Q: What is the target, and where does the binder sit on it?

A: The target is a yippee-like protein from Bilateria, possibly a single domain. Its site combines loops with short stretches of helix and strand. All structures and outcomes here are computed predictions of binding, not measurements.

Q: Here is the target: VPSSYLPNCHRTYSCIHCRAHLANHDELISKSFQGSQGRAYLFNSVVNVGCGPAEERVLLTGLHAVADIYCENCKTTLGWKYEHAFESSQKYKEGKFIIELAHMIKDNGWE

And here is the starting antibody Fv, numbered sequentially along each chain: VH: EVQLVQSGAEVKKPGSSVKVSCKASGGTFRTSGFSWVRQAPGQGLEWMGGIPIYDGTTNYAQKFQGRVTITADESTSTAYMELSSLRSEDTAVYYCARRELFTVPDQVPSWGQGTLVTVSS VL: NFMLTQPHSVSESPGKTVTISCTRSSGSIDDEFVYWYQQRPGSAPTTVIYRDDKRASGVPDRFSGSIDSSSNSASLTISGLKTEDEADYYCQSYDISVKVDVFGGGTKLTVL

The predicted pose of the binder on its target:
């Protein structure tokens, strides 16, 4: 029920364009990713995020099926979701979400 | 709770090699990352290298490149660090550390008890 | 390649508050998570703070971690100091450009 609208005691990342909540900082797995707009964060789970169709892409680490993701509220592009990793060494990413820093802000609970 | 138990202390001669083991219990070995960190007497912690188990791709500190080999055996849930061409300055306590790579909140590093390696003539 | 700089030692009286700094020399402290380890004499390190500011299980709430982007540093704060807090403390982060862990030089905390 209130997971999409986390209380002020949770540190949240929100969409930079519309302030919809996107992720709880506690779900952040790694800061060590890169997107086309610079640094990106890997999250275990996100909220208020829609997925486009999964498409196969050849990434530096091999073939993946990824879906672009967007803010469900304002439709701005956020990053991608790993749907499938064809290399067994990359399966740890399946079901995880990348959001580029350029598309989000720290909102609630940071002070 | 993940527990790390390391092999016992060793006394080695200069020029020889040592291989230290780190057996994990609890957690899921395949999803773990292991690091090796040493501490010379009276000194701070010095990272040597690490291995994510699922793909086996090792990274080593430049200082140890060419002398250190980090491996793992999934069937025994054990990580290994081998240091070759030992010198007296390699006398230290060698620690392994482990964390979960794929899920939160289990990203808290666990530490082994340490293995004293003494290099003396 | 960056370094993490800690004061060599700090001391404070029981019941008081101490802050141990960890300053990153290049790049941003916000680029990667910071961890804090406690090492009592003769013992292996244990984790007290992970992911910048989360306490590990069993760590008293008088321990806290924080990040200050303006000074490019992380801090470990221990309030209500007890004699059992006397230990060496290390910060640690990650350098993605060369894929290595980076440790601070350590801080000896004395409780007098």
């Amino acid at each position: 029920v209130p997971s999409s609208y986390l209380p002020n005691c949770h540190r949240t990342y929100s969409c930079i364009h519309c302030r919809a909540h996107l992720a709880n900082h506690d779900e952040l797995i790694s800061k060590s990713f890169q997107g086309s707009q610079g640094r990106a964060y890997l999250f275990n789970s996100v909220v208020n995020v829609g997925c486009g169709p999964a498409e196969e892409r050849v990434l530096l680490t091999g073939l993946h099926a990824v879906a672009d993701i967007y803010c469900e509220n304002c439709k701005t592009t956020l990053g991608w979701k790993y749907e499938h990793a064809f290399e067994s060494s990359q399966k740890y990413k399946e079901g995880k979400f990348i959001i580029e820093l350029a598309h989000m802000i720290k909102d609630n609970g940071w002070e | 709770e993940v527990q790390l138990v390391q092999s016992g202390a060793e006394v080695k001669k200069p020029g020889s090699s040592v291989k230290v083991s780190c057996k994990a219990s609890g957690g899921t070995f395949r999803t773990s990352g292991f690091s090796w960190v040493r501490q010379a007497p009276g000194q701070g912690l010095e990272w040597m290298g690490g291995i994510p188990i699922y793909d086996g791709t090792t990274n080593y500190a430049q200082k140890f490149q060419g002398r250190v080999t980090i491996t793992a055996d999934e069937s025994t849930s054990t990580a290994y660090m081998e240091l070759s061409s030992l010198r007296s300055e390699d006398t230290a306590v060698y620690y392994c550390a482990r964390r979960e790579l794929f899920t939160v909140p289990d990203q808290v590093p666990s530490w082994g008890q340490g293995t004293l390696v003494t290099v003396s003539s | 390649n960056f370094m993490l700089t800690q004061p060599h030692s700090v001391s404070e009286s029981p019941g008081k508050t101490v802050t141990i700094s960890c300053t990153r020399s290049s790049g941003s402290i916000d680029d990667e998570f910071v961890y804090w380890y406690q090492q009592r004499p003769g013992s292996a390190p244990t984790t007290v703070i992970y992911r910048d500011d989360k306490r590990a299980s069993g760590v008293p709430d008088r321990f806290s971690g924080s990040i200050d982007s303006s000074s490019n540093s992380a801090s470990l704060t221990i309030s209500g100091l007890k004699t059992e807090d006397e230990a060496d403390y290390y910060c640690q982060s990650y350098d993605i450009s060369v894929k290595v862990d980076v440790f601070g030089g350590g801080t000896k905390l004395t409780v007098l």

How do they meet?

A: VH rests against target S89 and Y92 and the patch around I29. VL reaches target R11, D26, K31 and R39, largely through polar contacts.

Q: What does the first step, VH D55K, do?

A: The modelled interface deteriorates, so D55 stays. This CDR-H2 aspartate lies against target S89, whereas the lysine variant cannot be placed reliably. A longer, positive side chain may fit poorly there.

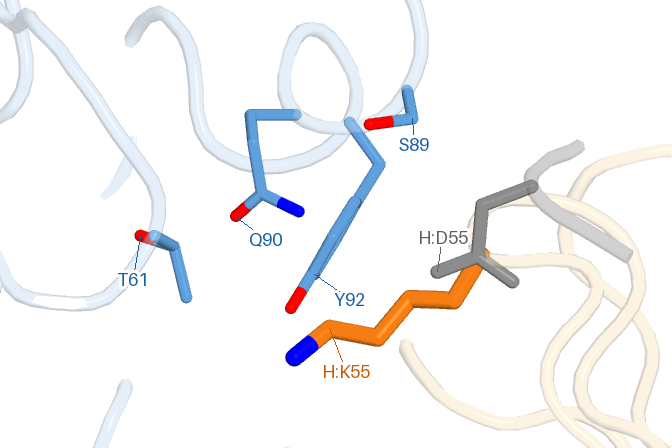
VH D55K is overlaid on the earlier pose near target S89 and Y92, with the old side chain gray, the new one orange and target residues blue. Only one of the repeated predictions is pictured each time, with dashes for its possible hydrogen bonds; a bond that most other predictions lack is treated as absent in the text.

Q: What about VH V104D with VL E32D/D101T?

A: These are expected to hurt and are dropped. VH V104 in CDR-H3 contacts target E27, I29 and N44, VL E32 hydrogen-bonds to target S32, and VL D101 has no consistent partner. The variant's pose is uncertain. An aspartate near target E27 could be repelled, but no mutation is isolated.

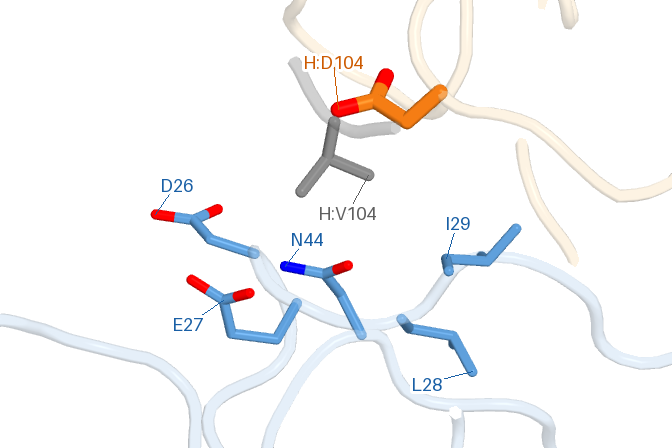
VH V104D is shown with target E27, I29 and N44.

Q: And VL D53K?

A: It makes the modelled interface worse, and D53 remains. This CDR-L2 aspartate forms a salt bridge with target R11. No dependable pose emerges with lysine, plausibly because it brings like charges together.

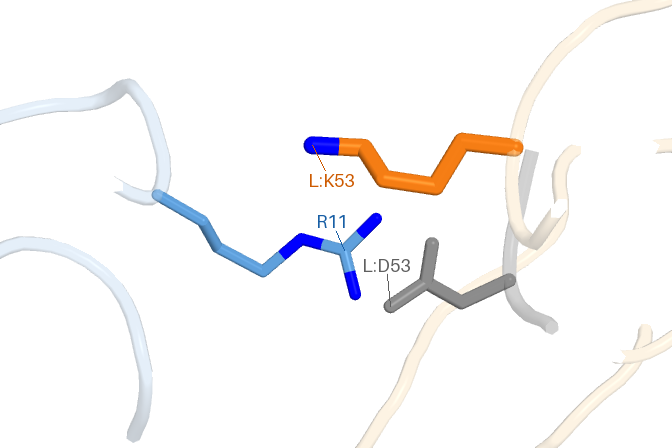
VL D53K is shown beside target R11.

Q: How does VH R30F fare?

A: The modelled interface improves, making this the best design so far. The CDR-H1 arginine only grazes target S88, while phenylalanine settles against target S89. A flat ring probably covers this surface better than a flexible, charged chain.

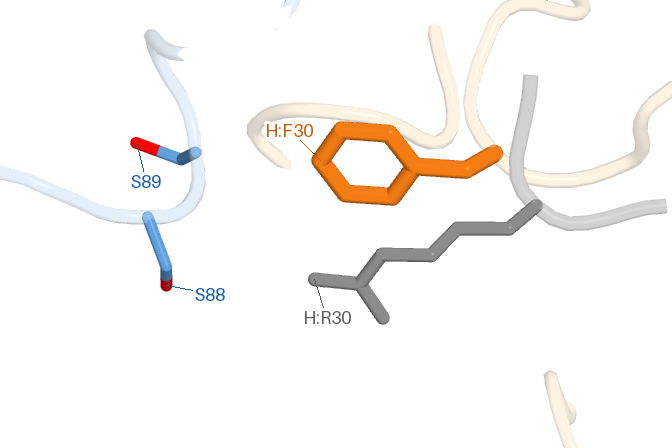
VH R30F is shown with target S88 and S89.

Q: What happens on adding VH T103S and VL D30P/I96Q?

A: Together they are expected to help, and all carry forward. VL D30 has a backbone hydrogen bond to target K31 and a salt bridge with K106. Proline instead makes a backbone hydrogen bond to target R11 and nestles against R11 and W110, and proline rings often pair well with aromatics. In CDR-L3, VL position 96 moves from target S32 to K31, while VH position 103 loses a faint contact with target I29.

The pose also shifts. VL D31 leaves target R39 for K31 and K106, VH F102 gains target L42, and VH Y54 loosens from target Y92. Credit belongs to the combination.

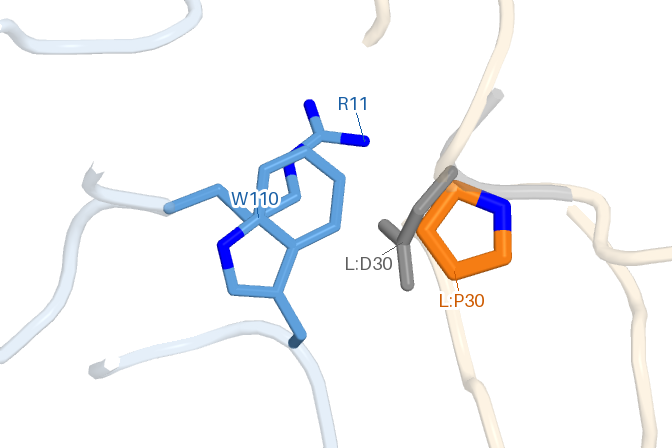
VL D30P is shown with target R11 and W110, the old binder overlaid on the new pose.

Q: What about the reversions VH F30R and VL P30D/Q96I?

A: The modelled interface deteriorates, so they are discarded. VH F30 now lies against target S89 and Y92, whereas arginine merely brushes S89. VL position 30 returns from target R11 and W110 to K31 and K106, and VL position 96 to target S32. The pose shifts, taking VL D31 back to target R39. Since VH S103 is still present, it cannot by itself explain the accumulated gains.

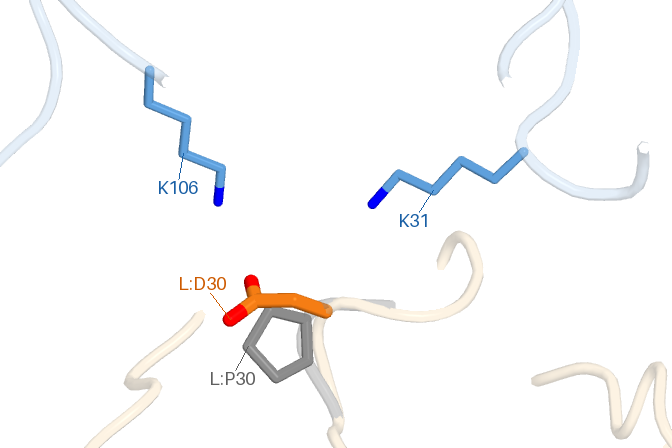
VL P30D is shown with target K31 and K106, the old binder overlaid on the new pose.

Q: What does VH S103D do?

A: It is expected to hurt badly, and serine stays. S103 has no stable target contact and the variant has no reliable pose, so contacts do not explain the drop. A negative charge near target E27, or a disturbed CDR-H3, might be responsible.

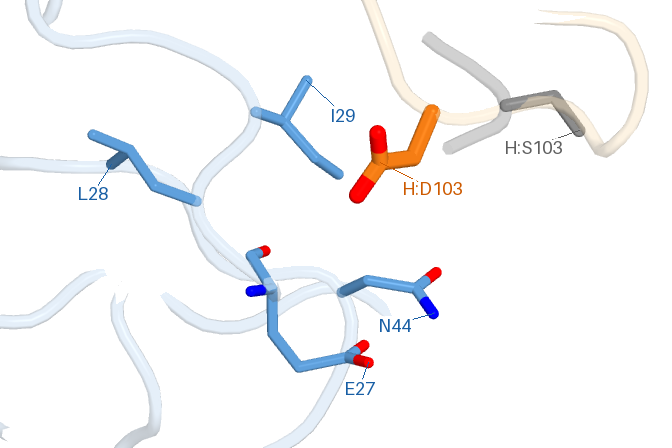
VH S103D is overlaid on the earlier pose near target E27, I29 and N44.

Q: And VH T28N?

A: The modelled interface is essentially unchanged, and T28 is retained. Neither residue at this CDR-H1 position consistently reaches the target.

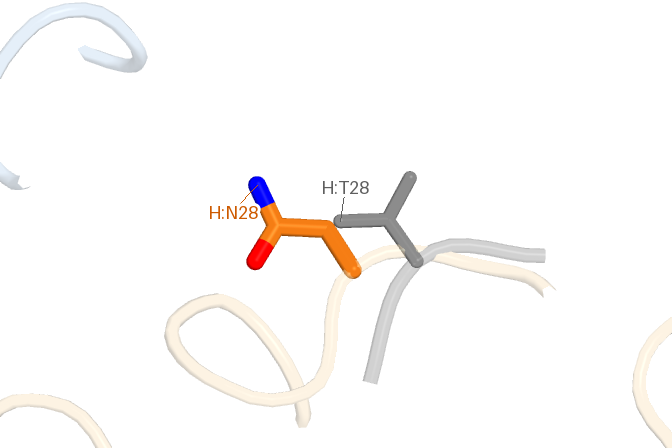
VH T28N is shown with no target residue close enough to draw.

Q: How about VH Y54H?

A: This improves the modelled interface and joins the best design so far. Both tyrosine and histidine at this CDR-H2 position only skim target Y92, so the contacts leave the gain unexplained.

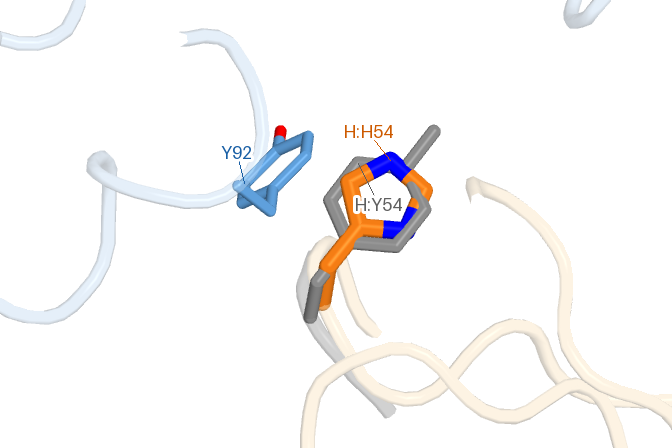
VH Y54H is shown beside target Y92.

Q: What comes of VH F102Y with VL P30L/D52F?

A: The modelled interface deteriorates sharply, and none is kept. Beforehand, VH F102 sits against target I29 and Y92, VL P30 meets target R11 and W110, and VL D52 forms a salt bridge with that R11. The variant cannot be placed with confidence. A buried hydroxyl, a looser CDR-L1 or the lost charge pair could each contribute.

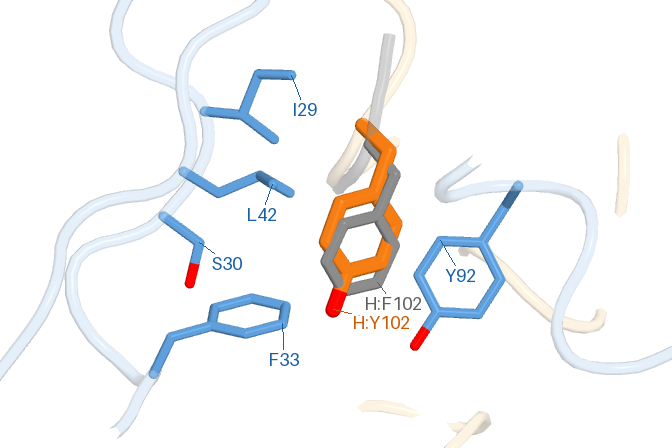
VH F102Y is overlaid on the earlier pose among target I29, F33, L42 and Y92.

Q: And VH F30S with VL P30D/E32I?

A: This step is expected to hurt greatly and is set aside. It removes the VH ring lying on target S89 and Y92, the VL proline against target R11 and W110, and VL E32's salt bridge with target K31. The new contacts are uncertain, and the losses cannot be weighed separately.

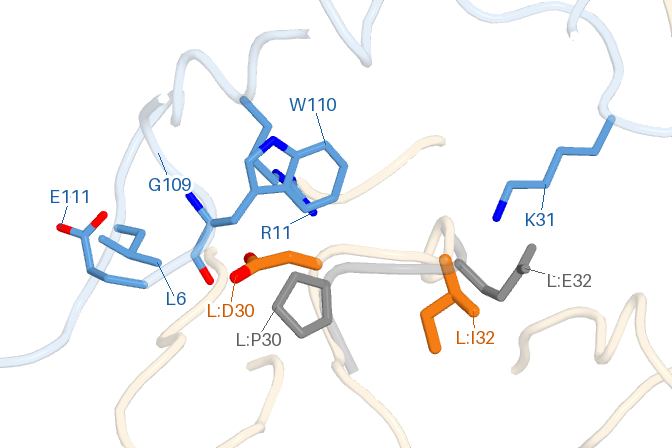
VL P30D/E32I is overlaid on the earlier pose near target R11, K31 and W110.

Q: What about VH H54E/F102D with VL R51M?

A: A large deterioration of the modelled interface rules them out. VH H54 only grazes target Y92, but VH F102 covers target I29 and Y92, and VL R51 hydrogen-bonds to the backbone of target D26 and L28. No trustworthy pose results. Aspartate likely suits that hydrophobic patch poorly, and methionine cannot replace arginine's side-chain hydrogen bonds, though neither effect is isolated.

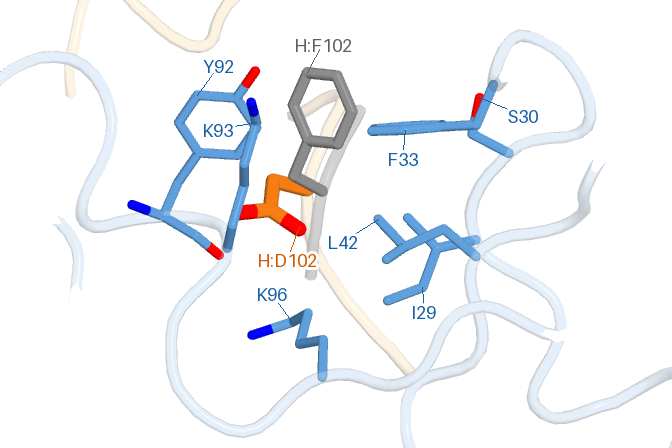
VH F102D is overlaid on the earlier pose among target I29, L42 and Y92.

Q: How does VL D53F turn out?

A: It is expected to make little difference, so D53 stays. In the current pose the aspartate has no regular partner, and phenylalanine just brushes target N8 and R11. The earlier trouble with lysine may therefore reflect its positive charge, although the pose has since changed.

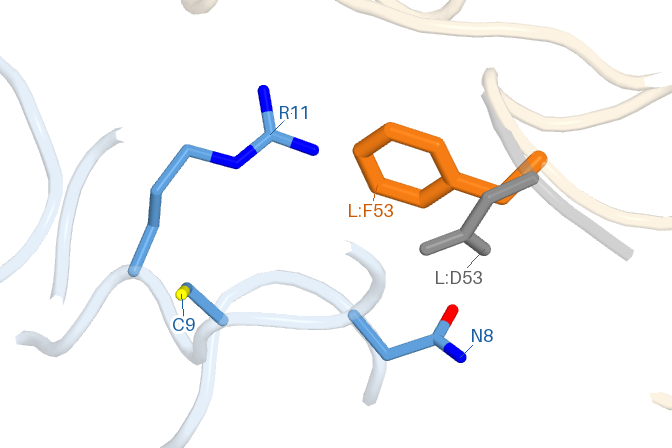
VL D53F is shown with target N8, C9 and R11.

Q: And VH V104T?

A: The modelled interface deteriorates, and valine remains. Valine lightly touches target D26 through I29 and N44, while threonine sits more firmly against I29 and N44, so lost packing is no clear explanation. With the earlier step containing VH V104D, this suggests a preference for a nonpolar side chain.

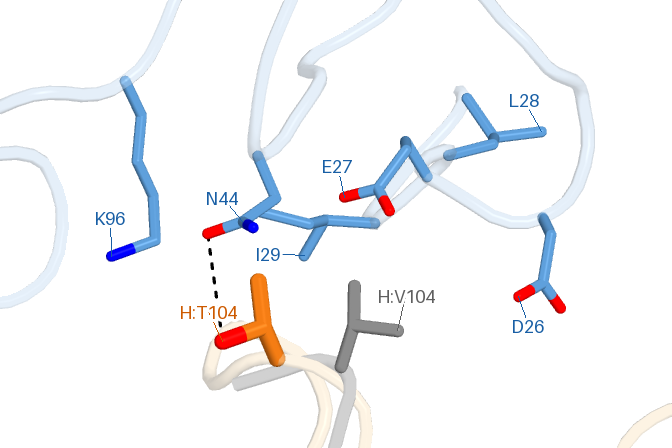
VH V104T is shown with target E27, I29 and N44.

Q: What does VH F30R/T31V with VL F33K do?

A: The combination is expected to hurt severely and is not adopted. In the best design so far, VH F30 contacts target S89 and Y92, VH T31 also meets that Y92, and VL F33 leans on target H25. The variant's placement is unresolved. Exchanging aromatic rings for flexible positive chains probably costs packing, but each mutation's share is unknown.

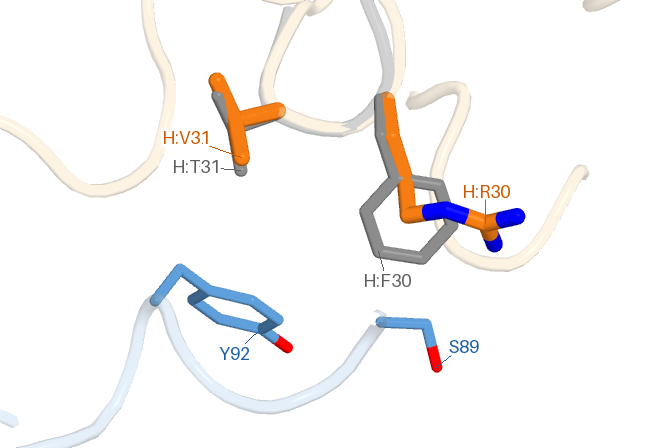
VH F30R/T31V is overlaid on the earlier pose near target S89 and Y92.

Q: Which design comes out best overall?

A: The one carrying VH R30F/Y54H/T103S and VL D30P/I96Q. Its interface is confidently modelled and greatly improved over the start.

Its sequence is: VH: EVQLVQSGAEVKKPGSSVKVSCKASGGTFFTSGFSWVRQAPGQGLEWMGGIPIHDGTTNYAQKFQGRVTITADESTSTAYMELSSLRSEDTAVYYCARRELFSVPDQVPSWGQGTLVTVSS VL: NFMLTQPHSVSESPGKTVTISCTRSSGSIPDEFVYWYQQRPGSAPTTVIYRDDKRASGVPDRFSGSIDSSSNSASLTISGLKTEDEADYYCQSYDQSVKVDVFGGGTKLTVL

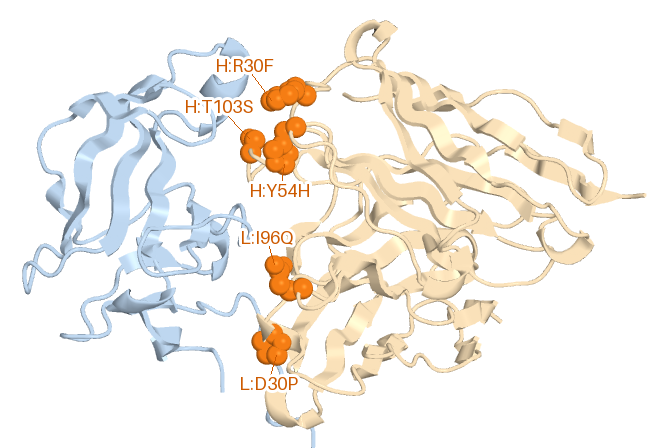
The whole final complex shows the target in pale blue and the binder in pale orange, with side chains that differ from the start as orange spheres.

Q: So what does this target want from a binder?

A: The predictions favor aromatic packing around target Y92, with VH F30 also covering target S89, VH F102 reaching target I29, and VH T31 alongside. They prefer nonpolar valine at VH 104, a small uncharged residue at VH 103 and, for unclear reasons, histidine over tyrosine at VH 54.

On VL, the favored design sets P30 against target R11 and W110, F33 against target H25, and Q96 against target K31. Acidic VL D31, E32 and D52 pair with target K106, K31 and R11 respectively. Basic VL K54 pairs with target D26, and VL R51 holds the nearby target backbone. VL framework residues S66, D68 and S69 add packing on target Y5, S4 and E111. These VL roles rest on modelled contacts and, for some, combined mutations.

The predictions argue against aspartate at VH 103, lysine at VH 55 or VL 53, and threonine at VH 104. Less directly, they discourage acids at VH 102 and 104, and combinations that strip away the aromatic contacts or salt bridges.